How does a small helical protein hold on to a surface that is both oily and charged? Our target, a Crp/Fnr family transcriptional regulator from Pseudomonadota, presents helices on which phenylalanine, methionine and valine lie among arginines and an aspartate. A binder has to cover the first group while accommodating the second.

Here is the target: MTDIDKAQALAGSTLGGELDADECQALAERMGVISLQAGETLVDEDQDRRTLFVLARGRLCVCKSVGGKEETVYQMRPGECAGTRAFVDGKPRRAALRAEEPVTVLTLEPEDFDALIETHPRLVFKIMRAMFRITHSNLMRMNLESAEMRNYLLKSGGRY

And here is the starting binder, a 70-residue minibinder: SIKKKAKEKLKEVKKMIKKIDPNDDEEAKILYFMLKLLIIELKNPKPNYKEILEELEDLFELIIAYMASQ

Modelled complex:
């Protein structure tokens, strides 16, 4: 995958959608690429790995252990990111990422991102803003779902 | 002036963000990092005050959204 191909995938993603062409190119030059076949694992649950992933092609399953069995809790589509918490906080992964079909994933390591602070501070700001929006959107969706459940229970008069 | 507006907005952002502990979660860390970047940009010999003000306004709105969701 060329730097131009990485820049195009980045521009279409939730991470890089607000970057201009030069910014996409600058970030893409610091990103790696991983290709996986169906059934292969990108990361395991609880793995100590801080890499930020951008899905460029294919489908990844987000898998968690529930009651001793692994469950698929979400399917990532091209343009989506994984690992913002691990990237920002350094905490272990909360879920495994497994290829459902052949995938291409862009990778960003914290060290390579940090190297951009001095030379591309506006690019770094835009990426941090994107990561906040990704995280916050997920939390707002979860809060809405919780409020709908609470409203359902109140309308049912506690019958359940 | 745009410079004066940017400096006033920075004070406003700093006052609000102090209500947030950067160690609470991922979002809090991101907000503090974004403020750090803007402070670095303001120390540039020729700051782009228009861009910095826009970024400060964005950050302020994110801080409010964060606090409203807590």
């Amino acid at each position: 995958m060329t730097d131009i191909d990485k820049a195009q995938a980045l521009a279409g993603s939730t991470l890089g959608g607000e970057l201009d062409a030069d910014e996409c190119q600058a970030l893409a030059e610091r990103m790696g690429v991983i290709s996986l076949q169906a059934g292969e694992t990108l990361v395991d649950e609880d793995q100590d790995r801080r890499t930020l992933f951008v899905l460029a092609r294919g489908r990844l399953c987000v898998c968690k252990s529930v009651g001793g069995k692994e469950e698929t809790v979400y399917q990532m589509r091209p343009g989506e990111c994984a690992g913002t918490r691990a990237f920002v906080d350094g905490k272990p992964r909360r879920a495994a990422l497994r290829a459902e079909e052949p995938v291409t994933v862009l990778t960003l390591e914290p060290e390579d991102f940090d190297a951009l602070i001095e030379t591309h501070p506006r690019l770094v700001f835009k990426i941090m803003r994107a990561m906040f929006r990704i995280t916050h959107s997920n939390l707002m969706r979860m809060n809405l779902e919780s409020a709908e459940m609470r409203n359902y229970l109140l309308k049912s008069g506690g019958r359940y | 002036s745009i410079k004066k507006k940017a400096k006033e907005k920075l004070k406003e952002v700093k006052k609000m963000i102090k209500k947030i502990d950067p160690n609470d979660d991922e979002e809090a860390k991101i907000l503090y990092f974004m403020l750090k970047l803007l402070i670095i940009e303001l120390k540039n010999p020729k700051p782009n005050y228009k861009e910095i003000l826009e970024e400060l306004e964005d950050l302020f709105e994110l801080i409010i959204a964060y606090m409203a969701s807590q």

Every structure and outcome here is computed, and none comes from an experiment. The binder faces the target with its second and third helices. We compare each design with the baseline, meaning the best design so far. Residues numbered above 70 always belong to the target, and every change is in the binder.

We begin with D58E, in the third helix, where the aspartate forms a salt bridge with the target's R129. Predicted affinity stands about level with the baseline's. The glutamate keeps that bridge and reaches R122 and F125, while the binder's F33 loses touch with I117. The extra reach seems to buy little, so we keep D58.

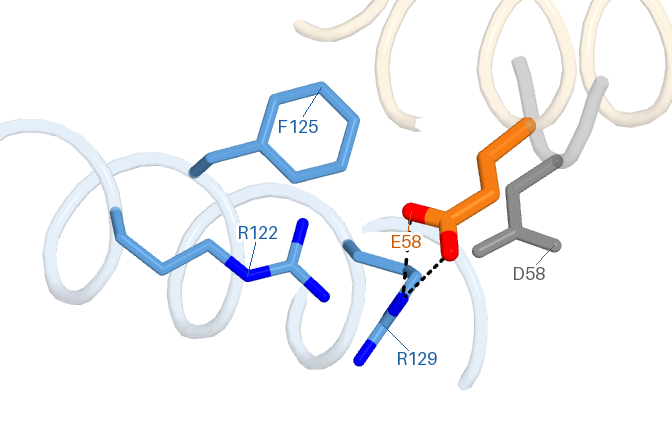
D58E near the target's R122, F125 and R129, with the old side chain in gray, the new one in orange and target residues in blue. In every panel, a dashed line is a polar contact in that particular model; the text goes by what most predictions agree on, which may be fewer bonds.

D58A takes the same bridging aspartate down to a methyl group. Introduced into the baseline, it produces essentially no net change in predicted binding. The alanine rests against F125, and the binder's L62 now meets R129. Apparently this bridge is dispensable, but the baseline stays.

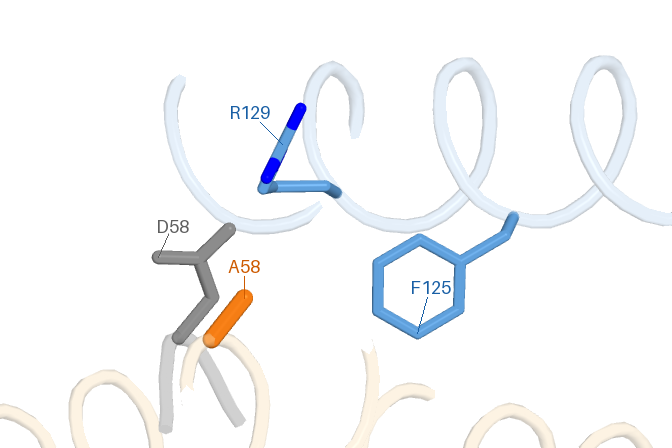
D58A with the target's F125 and R129.

Now two changes in the second helix, I30H and L37N. The isoleucine sits among V88, M128, M131 and F132, and the leucine against V124 and F125. The model reports severely impaired binding, with no reliable placement on the target. Polar groups probably suit this oily surface poorly, though we cannot divide the blame. We discard both.

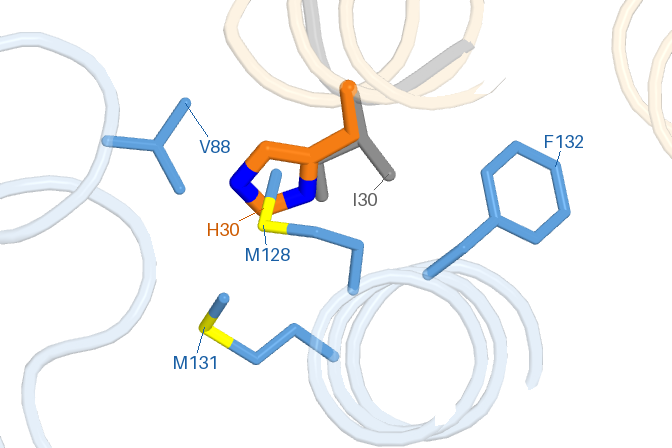
I30H, laid onto the earlier design's pose, with the target's V88, M128, M131 and F132.

L62F enlarges a third-helix leucine that leans on F132. Basically, it pushes predicted binding downward. The ring touches R129, F132 and R133, and the binder's E27 gains a hydrogen bond to the H136 backbone, but its Y66 loses F132. The ring may be crowding out a useful neighbor, and we leave it behind.

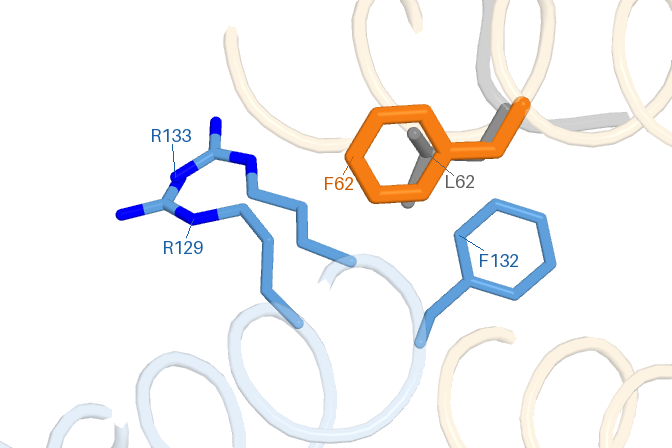
L62F beside the target's R129, F132 and R133.

F60Y adds a hydroxyl to a third-helix residue that has no lasting contact with the target. When it enters the baseline, predicted binding improves. The tyrosine makes no steady contact either, so the interface doesn't explain the gain. Y60 joins the baseline.

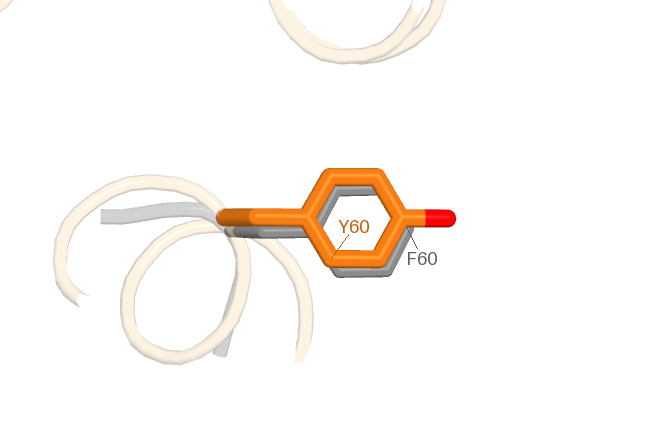
F60Y, with no target residue close enough to draw.

L62D replaces the leucine against F132 with a short acid. Predicted affinity stands far below the baseline's, and the model cannot settle on a bound arrangement. A carboxylate is presumably costly to bury against that ring. Taken with the phenylalanine result, this suggests a preference for moderate, nonpolar bulk, so L62 stays.

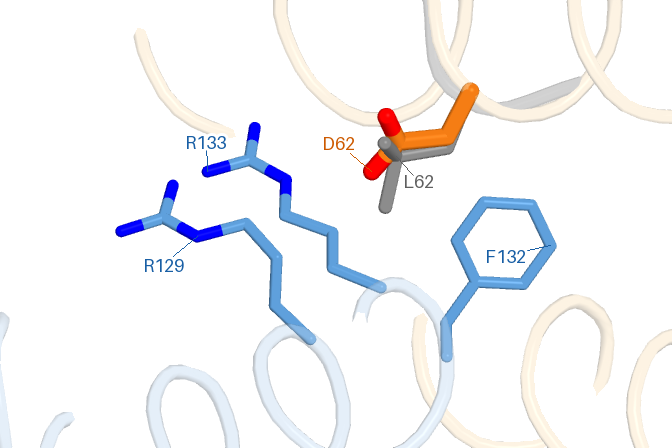
L62D with the target's R129, F132 and R133.

E55Q neutralizes a third-helix glutamate that pairs with R122 and lies against F125. This produces a loss in predicted binding. Glutamine keeps the F125 contact but cannot form the salt bridge. Since the two side chains are so similar in shape, charge is the likely cause, and we retain E55.

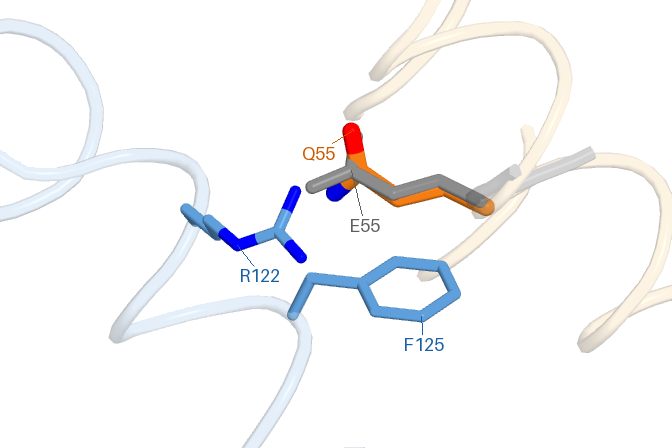
E55Q near the target's R122 and F125.

M34F alters the middle of the second helix, where methionine touches F125, M128 and R129. The model's verdict is greatly impaired binding, without a trustworthy pose. Phenylalanine is hydrophobic too, so the trouble may be shape: a rigid ring cannot bend as methionine does. The baseline is unchanged.

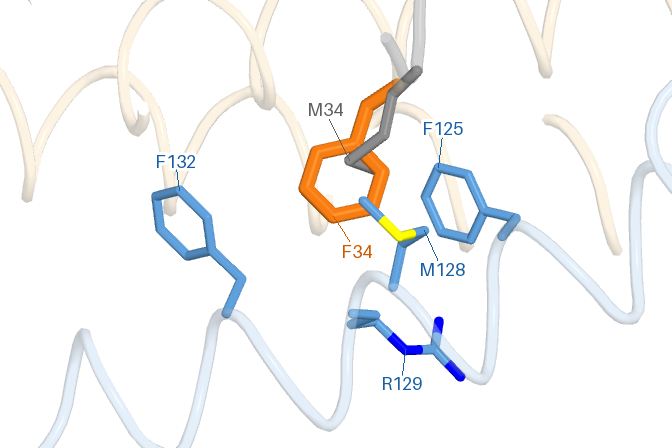
M34F among the target's F125, M128, R129 and F132.

E26K reverses a charge in the second helix. The glutamate hydrogen-bonds to T84, T135 and the R85 backbone, and also touches V88. The change drives predicted binding down. Of those hydrogen bonds, lysine keeps only the one to T84, and the binder's K29 loses its snug fit against V88 and D89. Positive charge beside R85 may be unwelcome, and we drop it.

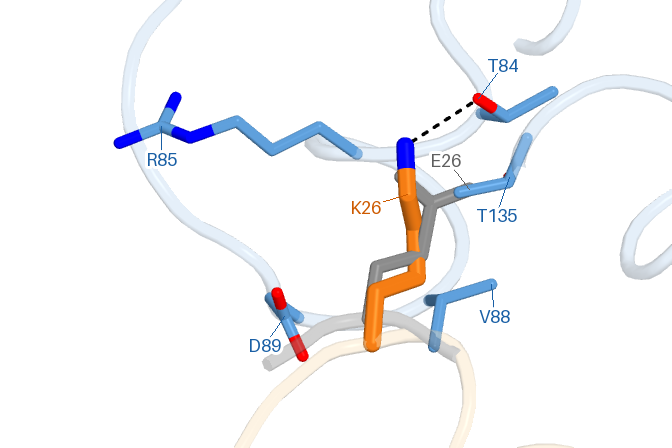
E26K with the target's T84, R85, V88, D89 and T135.

Next come L38W and A65I. The leucine, in the second helix, contacts F125, and the alanine, in the third, just grazes H136. When both are introduced, predicted binding declines. Tryptophan still meets F125, isoleucine presses against H136, and the binder's E55 gains a bridge to R129. The added contacts don't explain the loss, though either larger residue might fit awkwardly. Neither is kept.

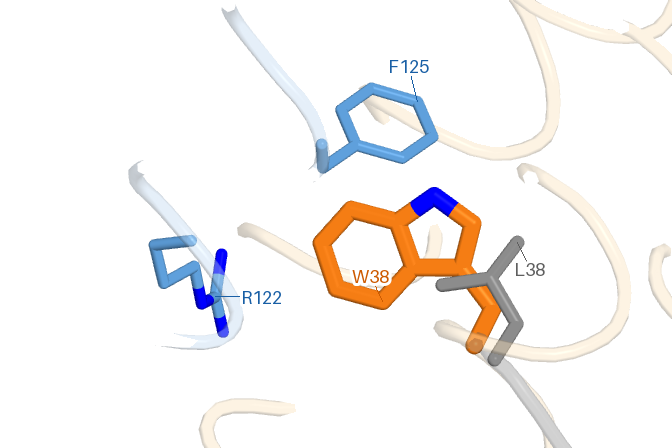
L38W next to the target's R122 and F125.

M34V and E41L change the methionine against F125, M128 and R129, and a second-helix glutamate against P121. Predicted affinity falls below the baseline's. Valine no longer reaches R129, while leucine adds F125 to the P121 contact. Elsewhere in the binder, E55 gains a bridge to R129 and K29 loses V88. Valine may be too short, but either change could be responsible, and we reject the pair.

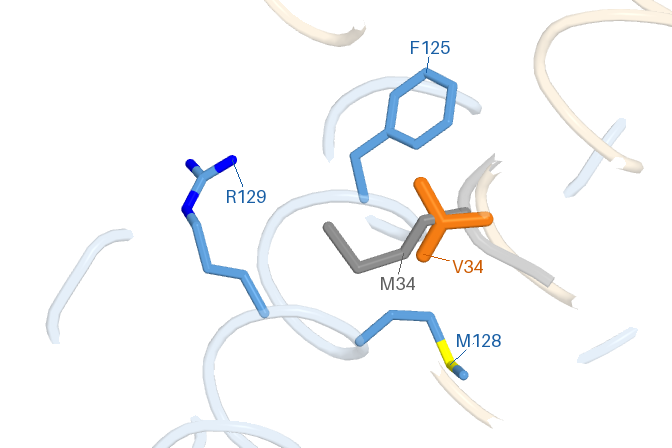
M34V with the target's F125, M128 and R129.

F33Y and M34H alter neighbors in the second helix: the phenylalanine against V124 and M128, and that same methionine. Together they produce a large loss in predicted binding, and no dependable pose emerges. Both bring polar atoms to a greasy patch, which could explain it without singling out either. We keep neither.

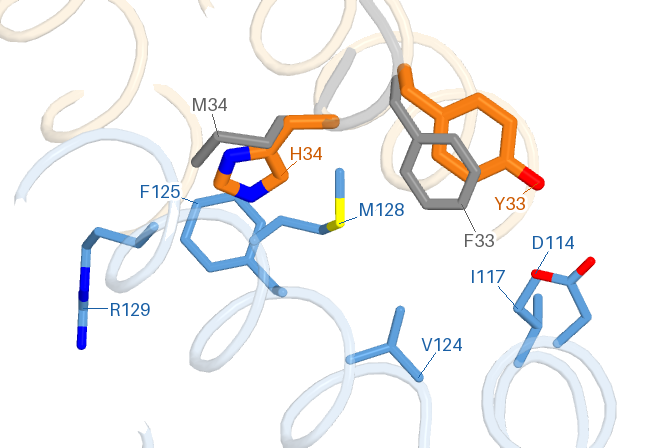
F33Y and M34H, laid onto the earlier design's pose, with the target's D114, I117, V124, F125, M128 and R129.

L31F enlarges a second-helix leucine that contacts F132. From the model we get sharply impaired binding and no convincing complex. As at position 62, there may be too little room for another ring beside F132. L31 stays.

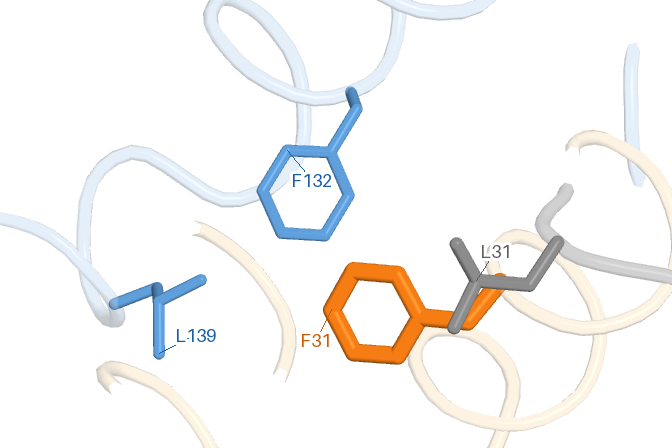
L31F near the target's F132 and L139.

Now take F33W with L38I. The phenylalanine lies against V124 and M128, and the leucine against F125. The pair moves predicted binding upward. Tryptophan keeps M128 and trades V124 for I117, while isoleucine holds on to F125. The binder's I40 now touches P121, and its E41 touches R122. A broader ring may cover the patch better, or isoleucine may seat the helix differently. We cannot separate them, and both join the baseline.

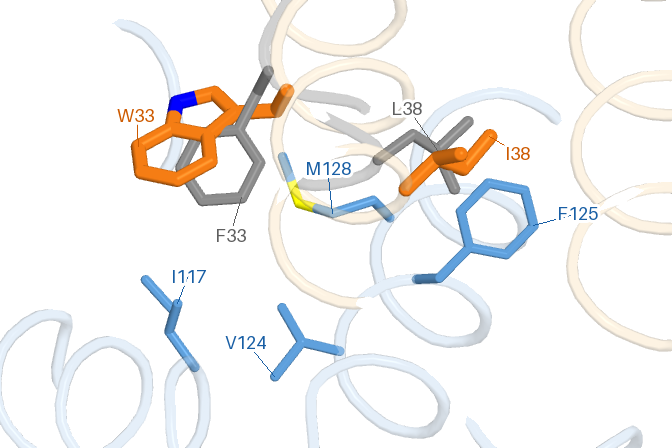
F33W and L38I with the target's I117, V124, F125 and M128.

K29E reverses the charge of a second-helix lysine that lies against V88 and forms a salt bridge with D89. When it is introduced, predicted binding declines steeply. The glutamate still touches V88 but places its negative charge close to D89. Attraction has probably become repulsion, so we keep K29.

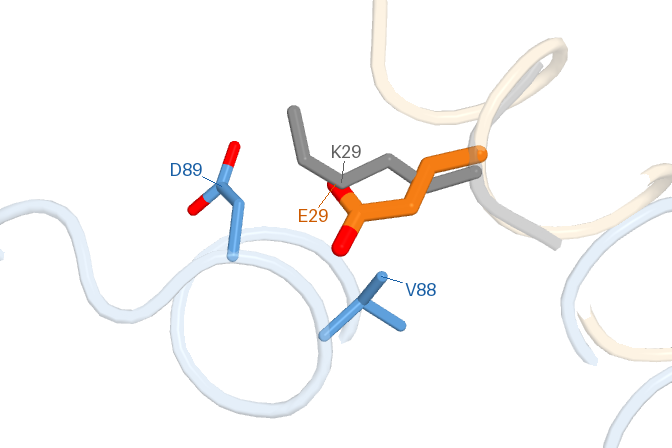
K29E beside the target's V88 and D89.

E26A trims the glutamate that hydrogen-bonds to T84, T135 and the R85 backbone. Predicted affinity stands above the baseline's. Alanine simply rests against R85 and V88. The binder's D58 gains F125, while the contacts of W33 with I117, I40 with P121 and E41 with R122 disappear. Perhaps those hydrogen bonds never repaid the cost of stripping water from a charged group, a cost lysine would also bear. A26 is carried forward.

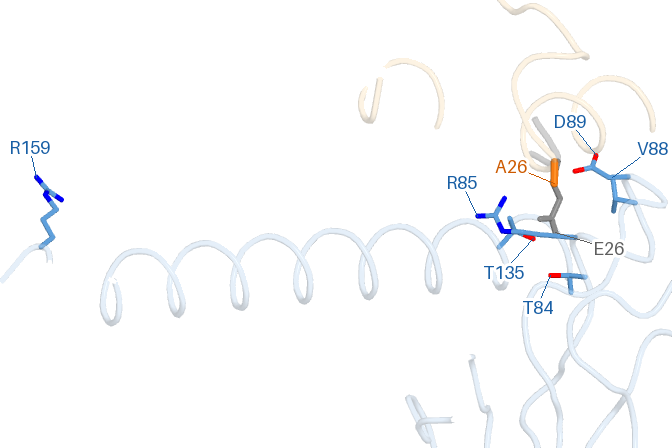
E26A with the target's T84, R85, V88, D89, T135 and R159.

That gives us the best design overall, combining E26A, F33W, L38I and F60Y. It has a confidently modelled interface and is predicted to bind far better than the starting binder.

Its sequence is: SIKKKAKEKLKEVKKMIKKIDPNDDAEAKILYWMLKLIIIELKNPKPNYKEILEELEDLYELIIAYMASQ

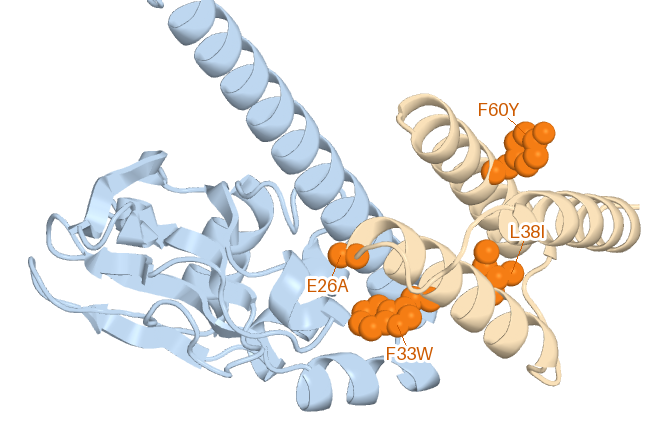
The whole final complex, with the target in pale blue, the binder in pale orange and side chains that differ from the start as orange spheres.

So what does this target want? The predictions favor a hydrophobic face over its V88, V124, F125, M128, M131 and F132. The binder supplies this with I30, flexible M34 and L37, with leucines at 31 and 62 beside F132, and with W33 and I38, which are supported only as a pair. Its E27 hydrogen-bonds to H136 and its Y66 touches F132, though neither is varied here.

Around that face, the predictions favor an acid at binder position 55 for R122, a small alanine at 26, and lysine over glutamate at 29 near D89, although that salt bridge is absent from the final model. Position 58 is forgiving, and tyrosine is preferred at 60 for reasons the contacts don't reveal. They argue against polar groups in the oily center, phenylalanine at 31, 34 or 62, and like charges placed side by side across the interface.